Researcher: The target is a FeoA family protein from Fusobacterium: MVVPLAFAEQNKYFTIKNINSSSREKITLAEKGICTGNKICLIKNTSDNFIVKIGQCQYVIGFGFARNIMVEC

The starting antibody Fv, numbered sequentially along each chain, is: VH: QVQLVQSGAEVKKPGASVKVSCKASGYNFLQHLHHWVRQAPGQGLEWMGRIFPELGIIKYAPRLQDRVTMTRDTSTSTVYMELSSLRSEDTAVYYCASDLGIGMYWGQGTTVTVSS VL: DVVMTQSPLSLPVTLGQPASISCKSSQSLVGLLLDSTVNWFQQRPGQSPRRLIYQTSNRSPGVPDRFSGSGSGTDFTLKISRVEAEDVGVYYCLQEFFKPDLFGQGTRLEIK

Predicted starting complex, target first:
Amino acid sequence: MVVPLAFAEQNKYFTIKNINSSSREKITLAEKGICTGNKICLIKNTSDNFIVKIGQCQYVIGFGFARNIMVEC
Amino acid sequence: QVQLVQSGAEVKKPGASVKVSCKASGYNFLQHLHHWVRQAPGQGLEWMGRIFPELGIIKYAPRLQDRVTMTRDTSTSTVYMELSSLRSEDTAVYYCASDLGIGMYWGQGTTVTVSS
Amino acid sequence: DVVMTQSPLSLPVTLGQPASISCKSSQSLVGLLLDSTVNWFQQRPGQSPRRLIYQTSNRSPGVPDRFSGSGSGTDFTLKISRVEAEDVGVYYCLQEFFKPDLFGQGTRLEIK
Repeated sequence: MVVPLAFAEQNKYFTIKNINSSSREKITLAEKGICTGNKICLIKNTSDNFIVKIGQCQYVIGFGFARNIMVEC
Repeated sequence: QVQLVQSGAEVKKPGASVKVSCKASGYNFLQHLHHWVRQAPGQGLEWMGRIFPELGIIKYAPRLQDRVTMTRDTSTSTVYMELSSLRSEDTAVYYCASDLGIGMYWGQGTTVTVSS
Repeated sequence: DVVMTQSPLSLPVTLGQPASISCKSSQSLVGLLLDSTVNWFQQRPGQSPRRLIYQTSNRSPGVPDRFSGSGSGTDFTLKISRVEAEDVGVYYCLQEFFKPDLFGQGTRLEIK
């Protein structure tokens, strides 16, 4: 089942299947390890922000990007 | 080709309910957000809420959350919006929209008229 | 609650001249990785809206390059470099950074 990261179960790692963003945004995300085939974890889902983890790094992203990162559950 | 086809126009009395449908085709219905947006005559767009069909996850606009219900039928690739306790100010064109990320597609609109 | 405030609300423009529409957020739309998720929509008379700009600055497929978006934090701008007759309509901004989506009140663009 492929779902937006914004709706994924917290504190589990999932494989990124695709990202529904522009090439510019995909490059920025890929520089941080957020790209197809890599594993990502949703650490915290708040009303304001999404905290995501890639390897040992954590990042804050908005809902519009969290819903465009598609993961396999 | 992506297509969103909405149900026909409705005339309702105050206090009634209306249920508008939006049938999707040409994309993976389950994997994309679907929005409802309304527009009263001569007014701007008002976001009503969104639904993610695969999981049935919904977010309603706070102003409408007590009166709006969004559902989907995954077997027919259709989303629904039901608005209860209708008032004259609910007279509007109701749009569904699907956000595929870099592309966004809109239905043709459904006119709902609430008249006493 | 995040409020998106557009200005101007009415924008008469001479054909071929530039136009600029402002949208201000009541709260900063800032993330550590990617800051803003502001969309711009155009609604031509009698038509459904269409998205012109997504994620602040990306043109949707089929949108002419005379349209551009920019901004960050609280201040966002849609620019039309040379207004054409087909650009008549109402323009709306929408933020998707916070969970409740809210449109701006709209800017009516007219040819004077």

Every structure and binding effect discussed here is a prediction rather than a measurement.

What does VL L34A do in the first round?

Modeller: It is computed to be favorable and becomes the reference. Neither side chain holds a steady target contact, but its CDR-L1 neighbors rearrange. VL L32 trades packing on target V60 for K32 and I61, while VL L33 leaves those two for E25. The smaller residue may let the loop settle differently.

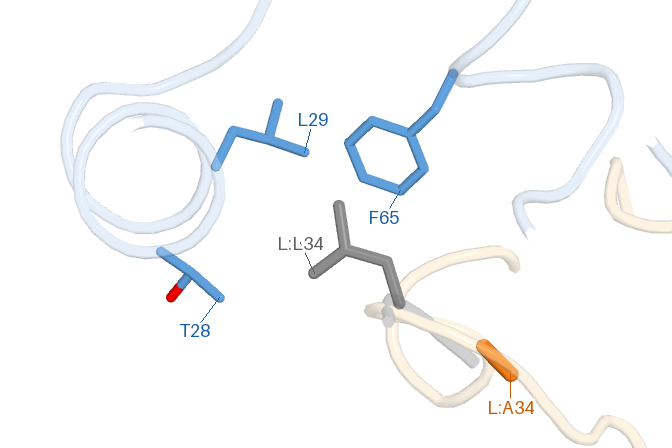
VL L34A near target T28, L29 and F65, with the old side chain gray, the new one orange and target residues blue. Each close-up shows one of several predicted models, with close polar atoms joined by dashes; only those that persist from model to model count as bonds in the text.

Researcher: What about VL F98Y with VL K99R?

Modeller: The pair is computed to be about neutral, so the reference stays. In CDR-L3, tyrosine rests against target D48 as phenylalanine does. Arginine keeps the lysine's packing on target S47 and F63 but loses contact with T46 and F50 and hydrogen bonds to N45 and S47, with little apparent cost.

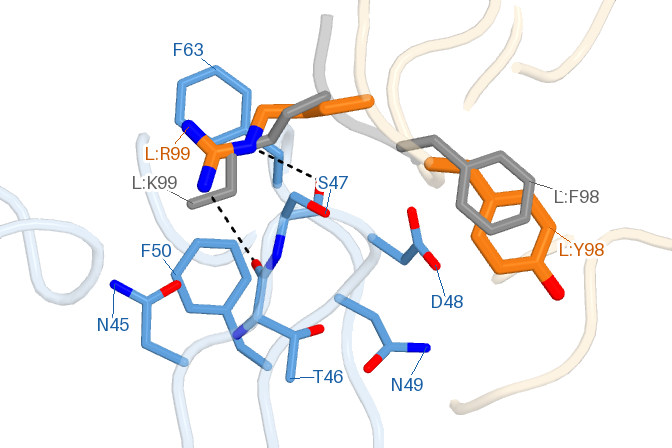
VL F98Y and K99R beside target N45 through F50 and F63.

Researcher: And VH F52Y together with VL F98E?

Modeller: This round is computed to be favorable, and both carry forward. The CDR-H2 tyrosine preserves the aromatic packing on target P4 and F7. The glutamate gives up packing on target D48 and only grazes S47, D48 and N49, while VL E96 gains contact with target G64. These contacts don't clearly explain the gain.

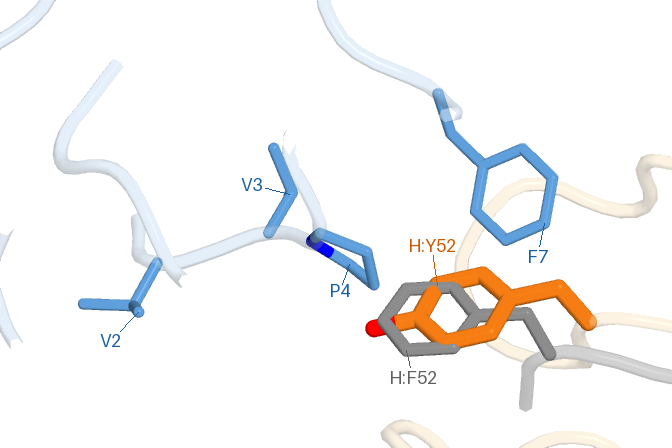
VH F52Y with target V2, V3, P4 and F7.

Researcher: How do VH L33A and VH L55M fare?

Modeller: They are computed to be strongly unfavorable, and the variant cannot be placed reliably on the target. In the reference, VH L33 in CDR-H1 lies against target F7, F63 and R67, and VH L55 in CDR-H2 against V3. Alanine would probably leave that hydrophobic patch underfilled, though the two replacements aren't separated.

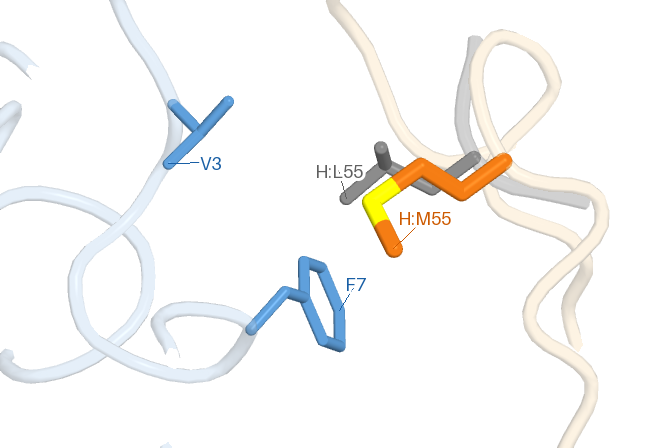
VH L55M near target V3 and F7, with the variant overlaid on the earlier pose.

Researcher: What comes of VL T37S plus VL F97S?

Modeller: The combination is computed to be unfavorable. Without threonine's methyl group, VL 37 no longer packs on target F65. VL 97 loses its contact with target G62 and its backbone hydrogen bond to F63, leaving a serine that just brushes D48 and F63. Either loss could matter.

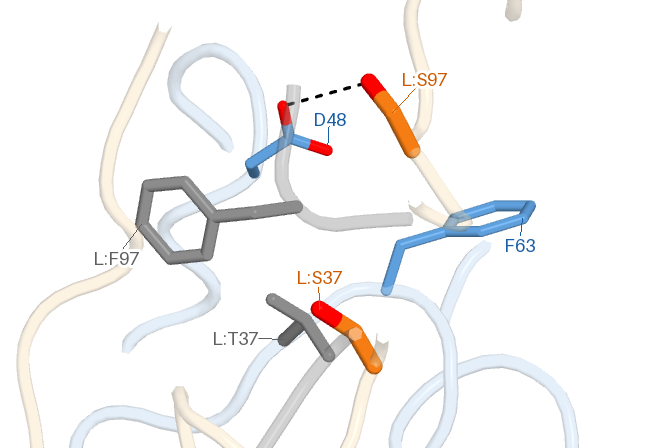
VL T37S and F97S with target D48 and F63, the old binder overlaid on the new pose.

Researcher: Suppose VL F97S comes with VH L100D instead.

Modeller: That pairing is computed to be favorable and becomes the reference. The serine sheds the same contacts as before. In CDR-H3, a leucine with no steady contact becomes an aspartate at the edge of target N20, R67 and N68, where negative charge may suit the arginine. VH I102 also gains target N20, and VH L55 gains F7. So the previous setback may come from T37S, or L100D may outweigh a cost of F97S.

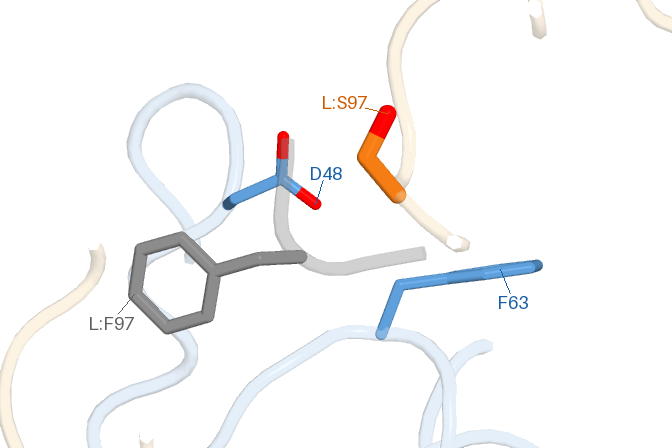
VL F97S near target D48 and F63, with the old binder overlaid on the new pose.

Researcher: What happens with VL V30P, L32G, S97G and E98Y?

Modeller: The set is computed to be very unfavorable. Glycine at VL 32 loses packing on target L29, K32 and I61 and a backbone hydrogen bond with V60. VL E98, in this reference, hydrogen bonds to target N45 and D48 and packs on F50 and F63; tyrosine keeps N45 and F50 but drops the other two. VL 30 and 97 touch only lightly either way. Losing the leucine anchor is a plausible cause.

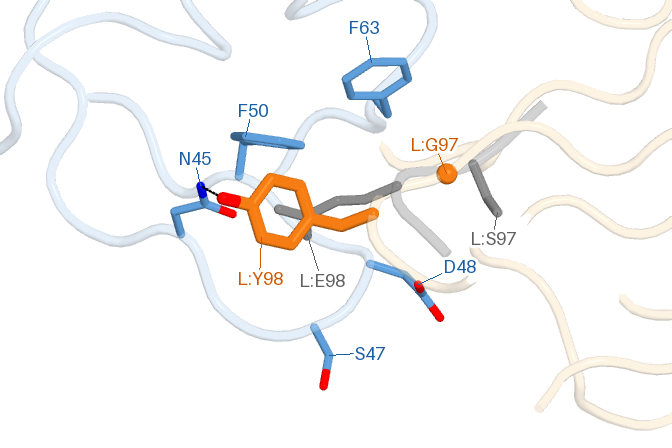
VL S97G and E98Y with target N45, S47, D48, F50 and F63.

Researcher: And VL Y54L alone?

Modeller: It is computed to be sharply unfavorable. This framework tyrosine only skims target S22, and leucine makes no steady contact. However, VL Q55 and VH I102 both lose target S21, and VH L33 loses R67. The ring probably supports the surrounding loops.

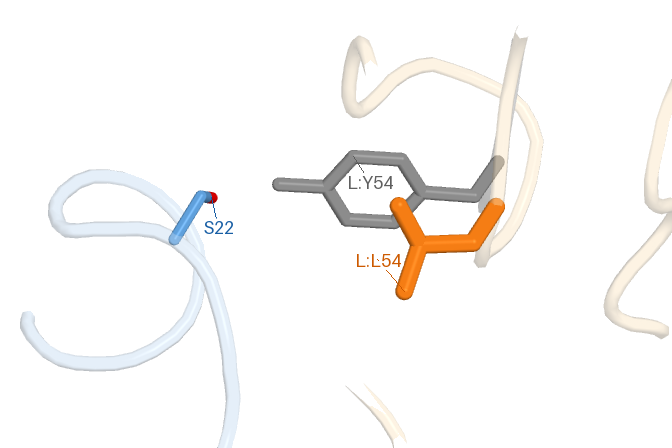
VL Y54L beside target S22.

Researcher: What do VH L55D and VH G101D give?

Modeller: Together they are computed to be highly unfavorable, with no dependable bound arrangement. VH L55 covers target V3 and F7, a nonpolar surface ill suited to aspartate. VH G101 sits by target N20, R67 and N68, where a side chain might crowd the loop. Either could be responsible.

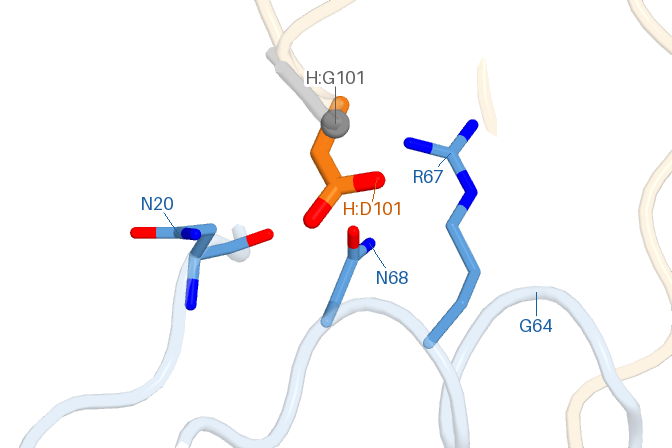
VH G101D near target N20, G64, R67 and N68, with the variant overlaid on the earlier pose.

Researcher: Take VH L55T with VL L32H, Q55G and E98Q.

Modeller: This round is computed to be unfavorable. Threonine scarcely reaches target V3 and loses F7. Histidine hydrogen bonds to the target V60 backbone but lacks the leucine's packing. Glycine in CDR-L2 forfeits the hydrogen bond to target S21 and packing on F65. Glutamine retains target F50 and F63 without the bonds to N45 and D48. Blame can't be assigned among so many losses.

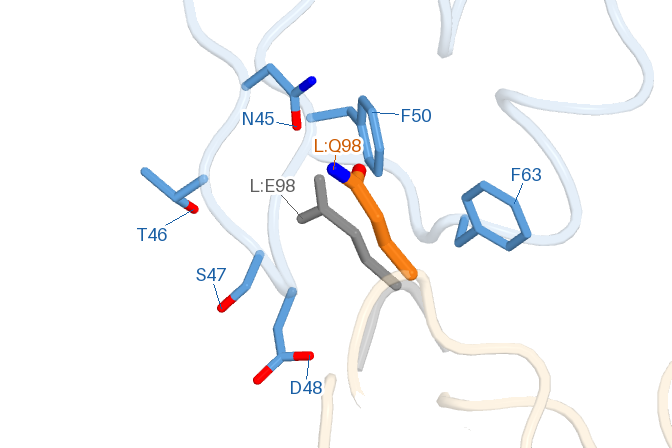
VL E98Q with target N45, D48, F50 and F63.

Researcher: How about VH Y52F and L55M with VL S36V and Y54F?

Modeller: The four are computed to be unfavorable. The VH replacements keep their packing on target V3, P4 and F7, and VL F54 still skims S22. Valine at VL 36 loses the serine's contact with target F65, while VL L33 slips off E25 and T28, so CDR-L1 may be disturbed. Since methionine keeps its contacts here, VH L33A looks the likelier problem in round four.

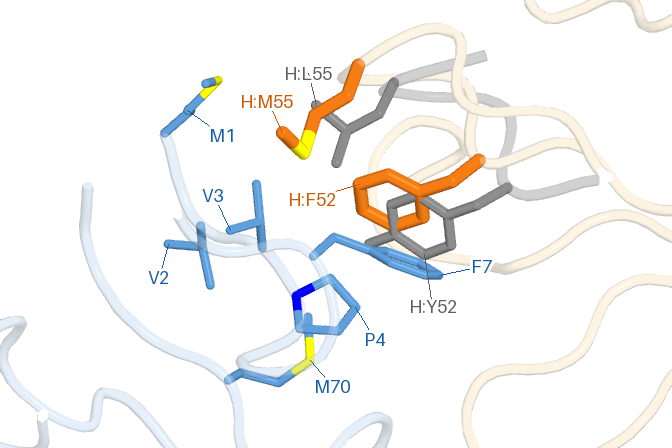
VH Y52F and L55M with target M1 through P4, F7 and M70.

Researcher: What is the effect of VL G31P and VL E98Y?

Modeller: It is computed to be heavily unfavorable. Proline, like glycine, hardly touches target V60, but neighboring VL L32 loses its backbone bond to V60 and its packing on K32, perhaps because proline restricts the loop. The tyrosine holds none of the glutamate's contacts. New salt bridges from VH R50 and K59 to target D48 don't compensate.

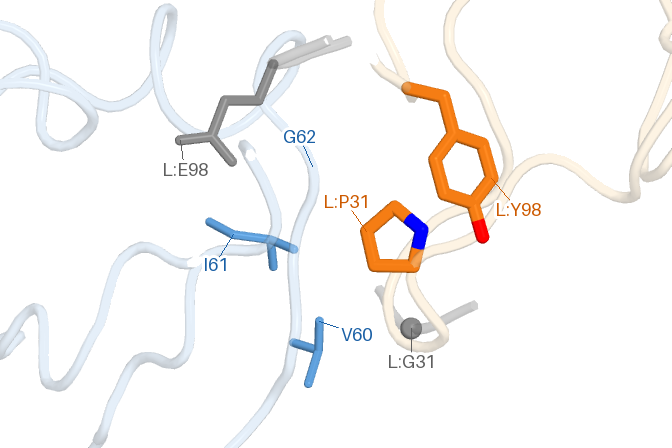
The VL G31P and E98Y variant near target V60, I61 and G62, with the old binder overlaid on the new pose.

Researcher: And VH L33F, R50Y, I102V and M104F?

Modeller: This group is computed to be favorable, and all four join the reference. Phenylalanine at VH 33 meets the same target F7, F63 and R67, possibly filling the aromatic patch better. Tyrosine at VH 50 touches F63 more lightly than arginine but removes a positive charge, which may suit a site containing target R67. Valine keeps target N20 and S21, and VH 104 makes no steady contact either way. VL Y54 and N58 gain packing on target S22. No single replacement can take the credit.

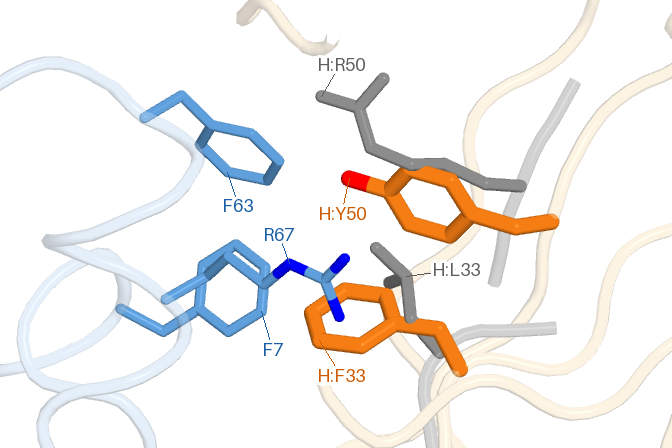
VH L33F and R50Y with target F7, F63 and R67.

Researcher: What does VL D35K do?

Modeller: The replacement is computed to be strongly unfavorable. Aspartate has no steady target contact, whereas lysine forms a salt bridge with target E25 and packs on F65. Yet VL L32 loses target L29 and I61, and VL L33 loses E25 while picking up I61. The new bridge seems to come at the expense of the loop's fit.

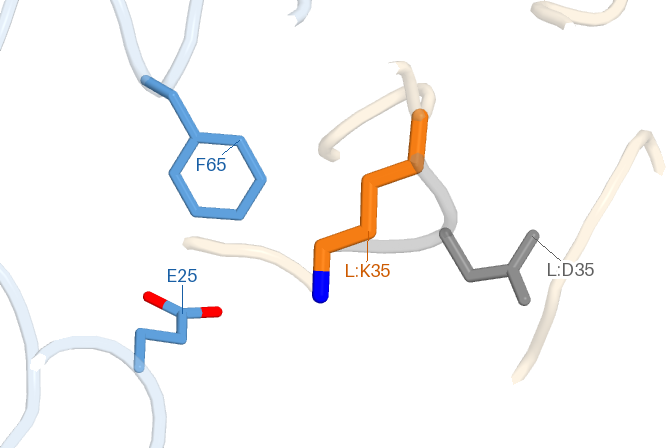
VL D35K with target E25 and F65, the old binder overlaid on the new pose.

Researcher: What about VL L32V, N58L, S97G and E98G?

Modeller: They are computed to be very unfavorable as a set. Valine keeps the backbone bond with target V60 but is apparently too short for L29, K32 and I61. Leucine at VL 58 still rests on target S22 but cannot make asparagine's hydrogen bonds to S22 and E25. VL 97 stays peripheral, and glycine at VL 98 gives up nearly all the glutamate's contacts.

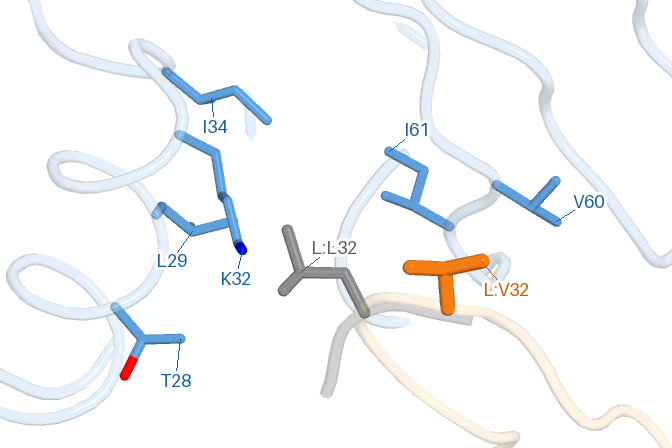
VL L32V with target T28, L29, K32, I34, V60 and I61.

Researcher: And VL G31L?

Modeller: A large unfavorable change is computed. Leucine adds packing on target V60 and I61, where glycine barely reaches V60. But VL L32 loses target L29, and VL E98 loses hydrogen bonds to N45 and the D48 backbone. As with proline, replacing this glycine seems to displace more useful contacts.

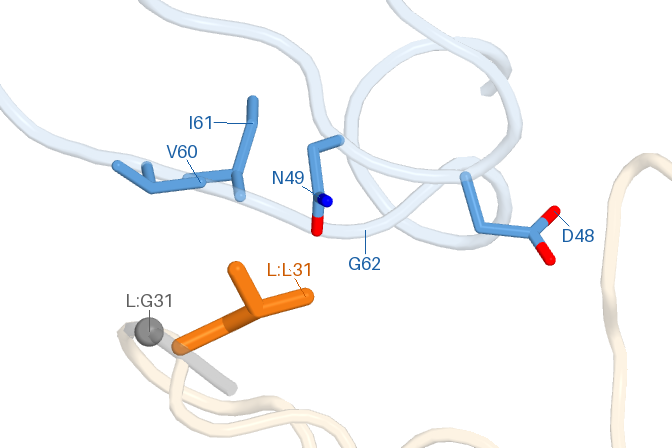
VL G31L with target D48, N49, V60, I61 and G62.

Researcher: Which design comes out best overall?

Modeller: The reference from round thirteen, computed to be far more favorable than the start, with a confidently predicted interface. It carries VH L33F, R50Y, F52Y, L100D, I102V and M104F, plus VL L34A, F97S and F98E: VH: QVQLVQSGAEVKKPGASVKVSCKASGYNFLQHFHHWVRQAPGQGLEWMGYIYPELGIIKYAPRLQDRVTMTRDTSTSTVYMELSSLRSEDTAVYYCASDDGVGFYWGQGTTVTVSS VL: DVVMTQSPLSLPVTLGQPASISCKSSQSLVGLLADSTVNWFQQRPGQSPRRLIYQTSNRSPGVPDRFSGSGSGTDFTLKISRVEAEDVGVYYCLQESEKPDLFGQGTRLEIK

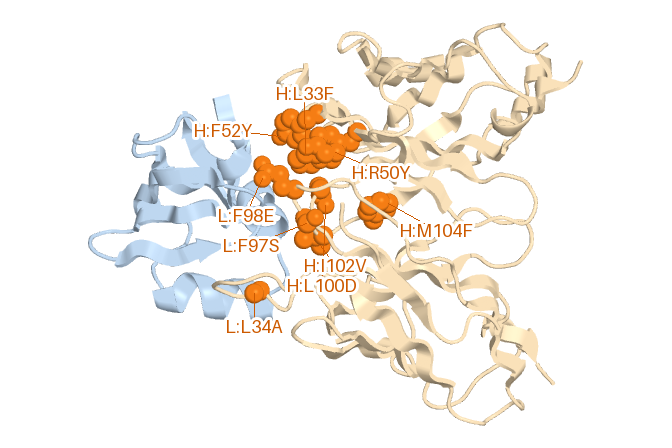
The final complex, with the target pale blue, the binder pale orange and side chains that differ from the start as orange spheres.

Researcher: So what does this target want from a binder?

Modeller: The predictions favor hydrophobic cover for target V3, P4, F7 and F63, from aromatics at VH 33 and 52 and aliphatic residues at VH 55 and 57. They favor leucines at VL 32 and 33 against the target helix spanning E25 to K32, with VL 32 bonded backbone to backbone with V60.

Around this, they favor acidic VH D99 and VL E96 pairing with target R67, and VH D100 nearby. Polar VL Q55, S57 and N58 hydrogen bond to target S21, S22, R24 and E25, while VL E98 engages N45 and D48.

They disfavor bulk at VL G31, lysine at VL D35 and leucine at VL Y54, even though the original residues make little contact. Combinations that shrink the hydrophobic anchors or make them polar also fare poorly. In these models, an added contact is not worth unsettling the loops that hold the rest.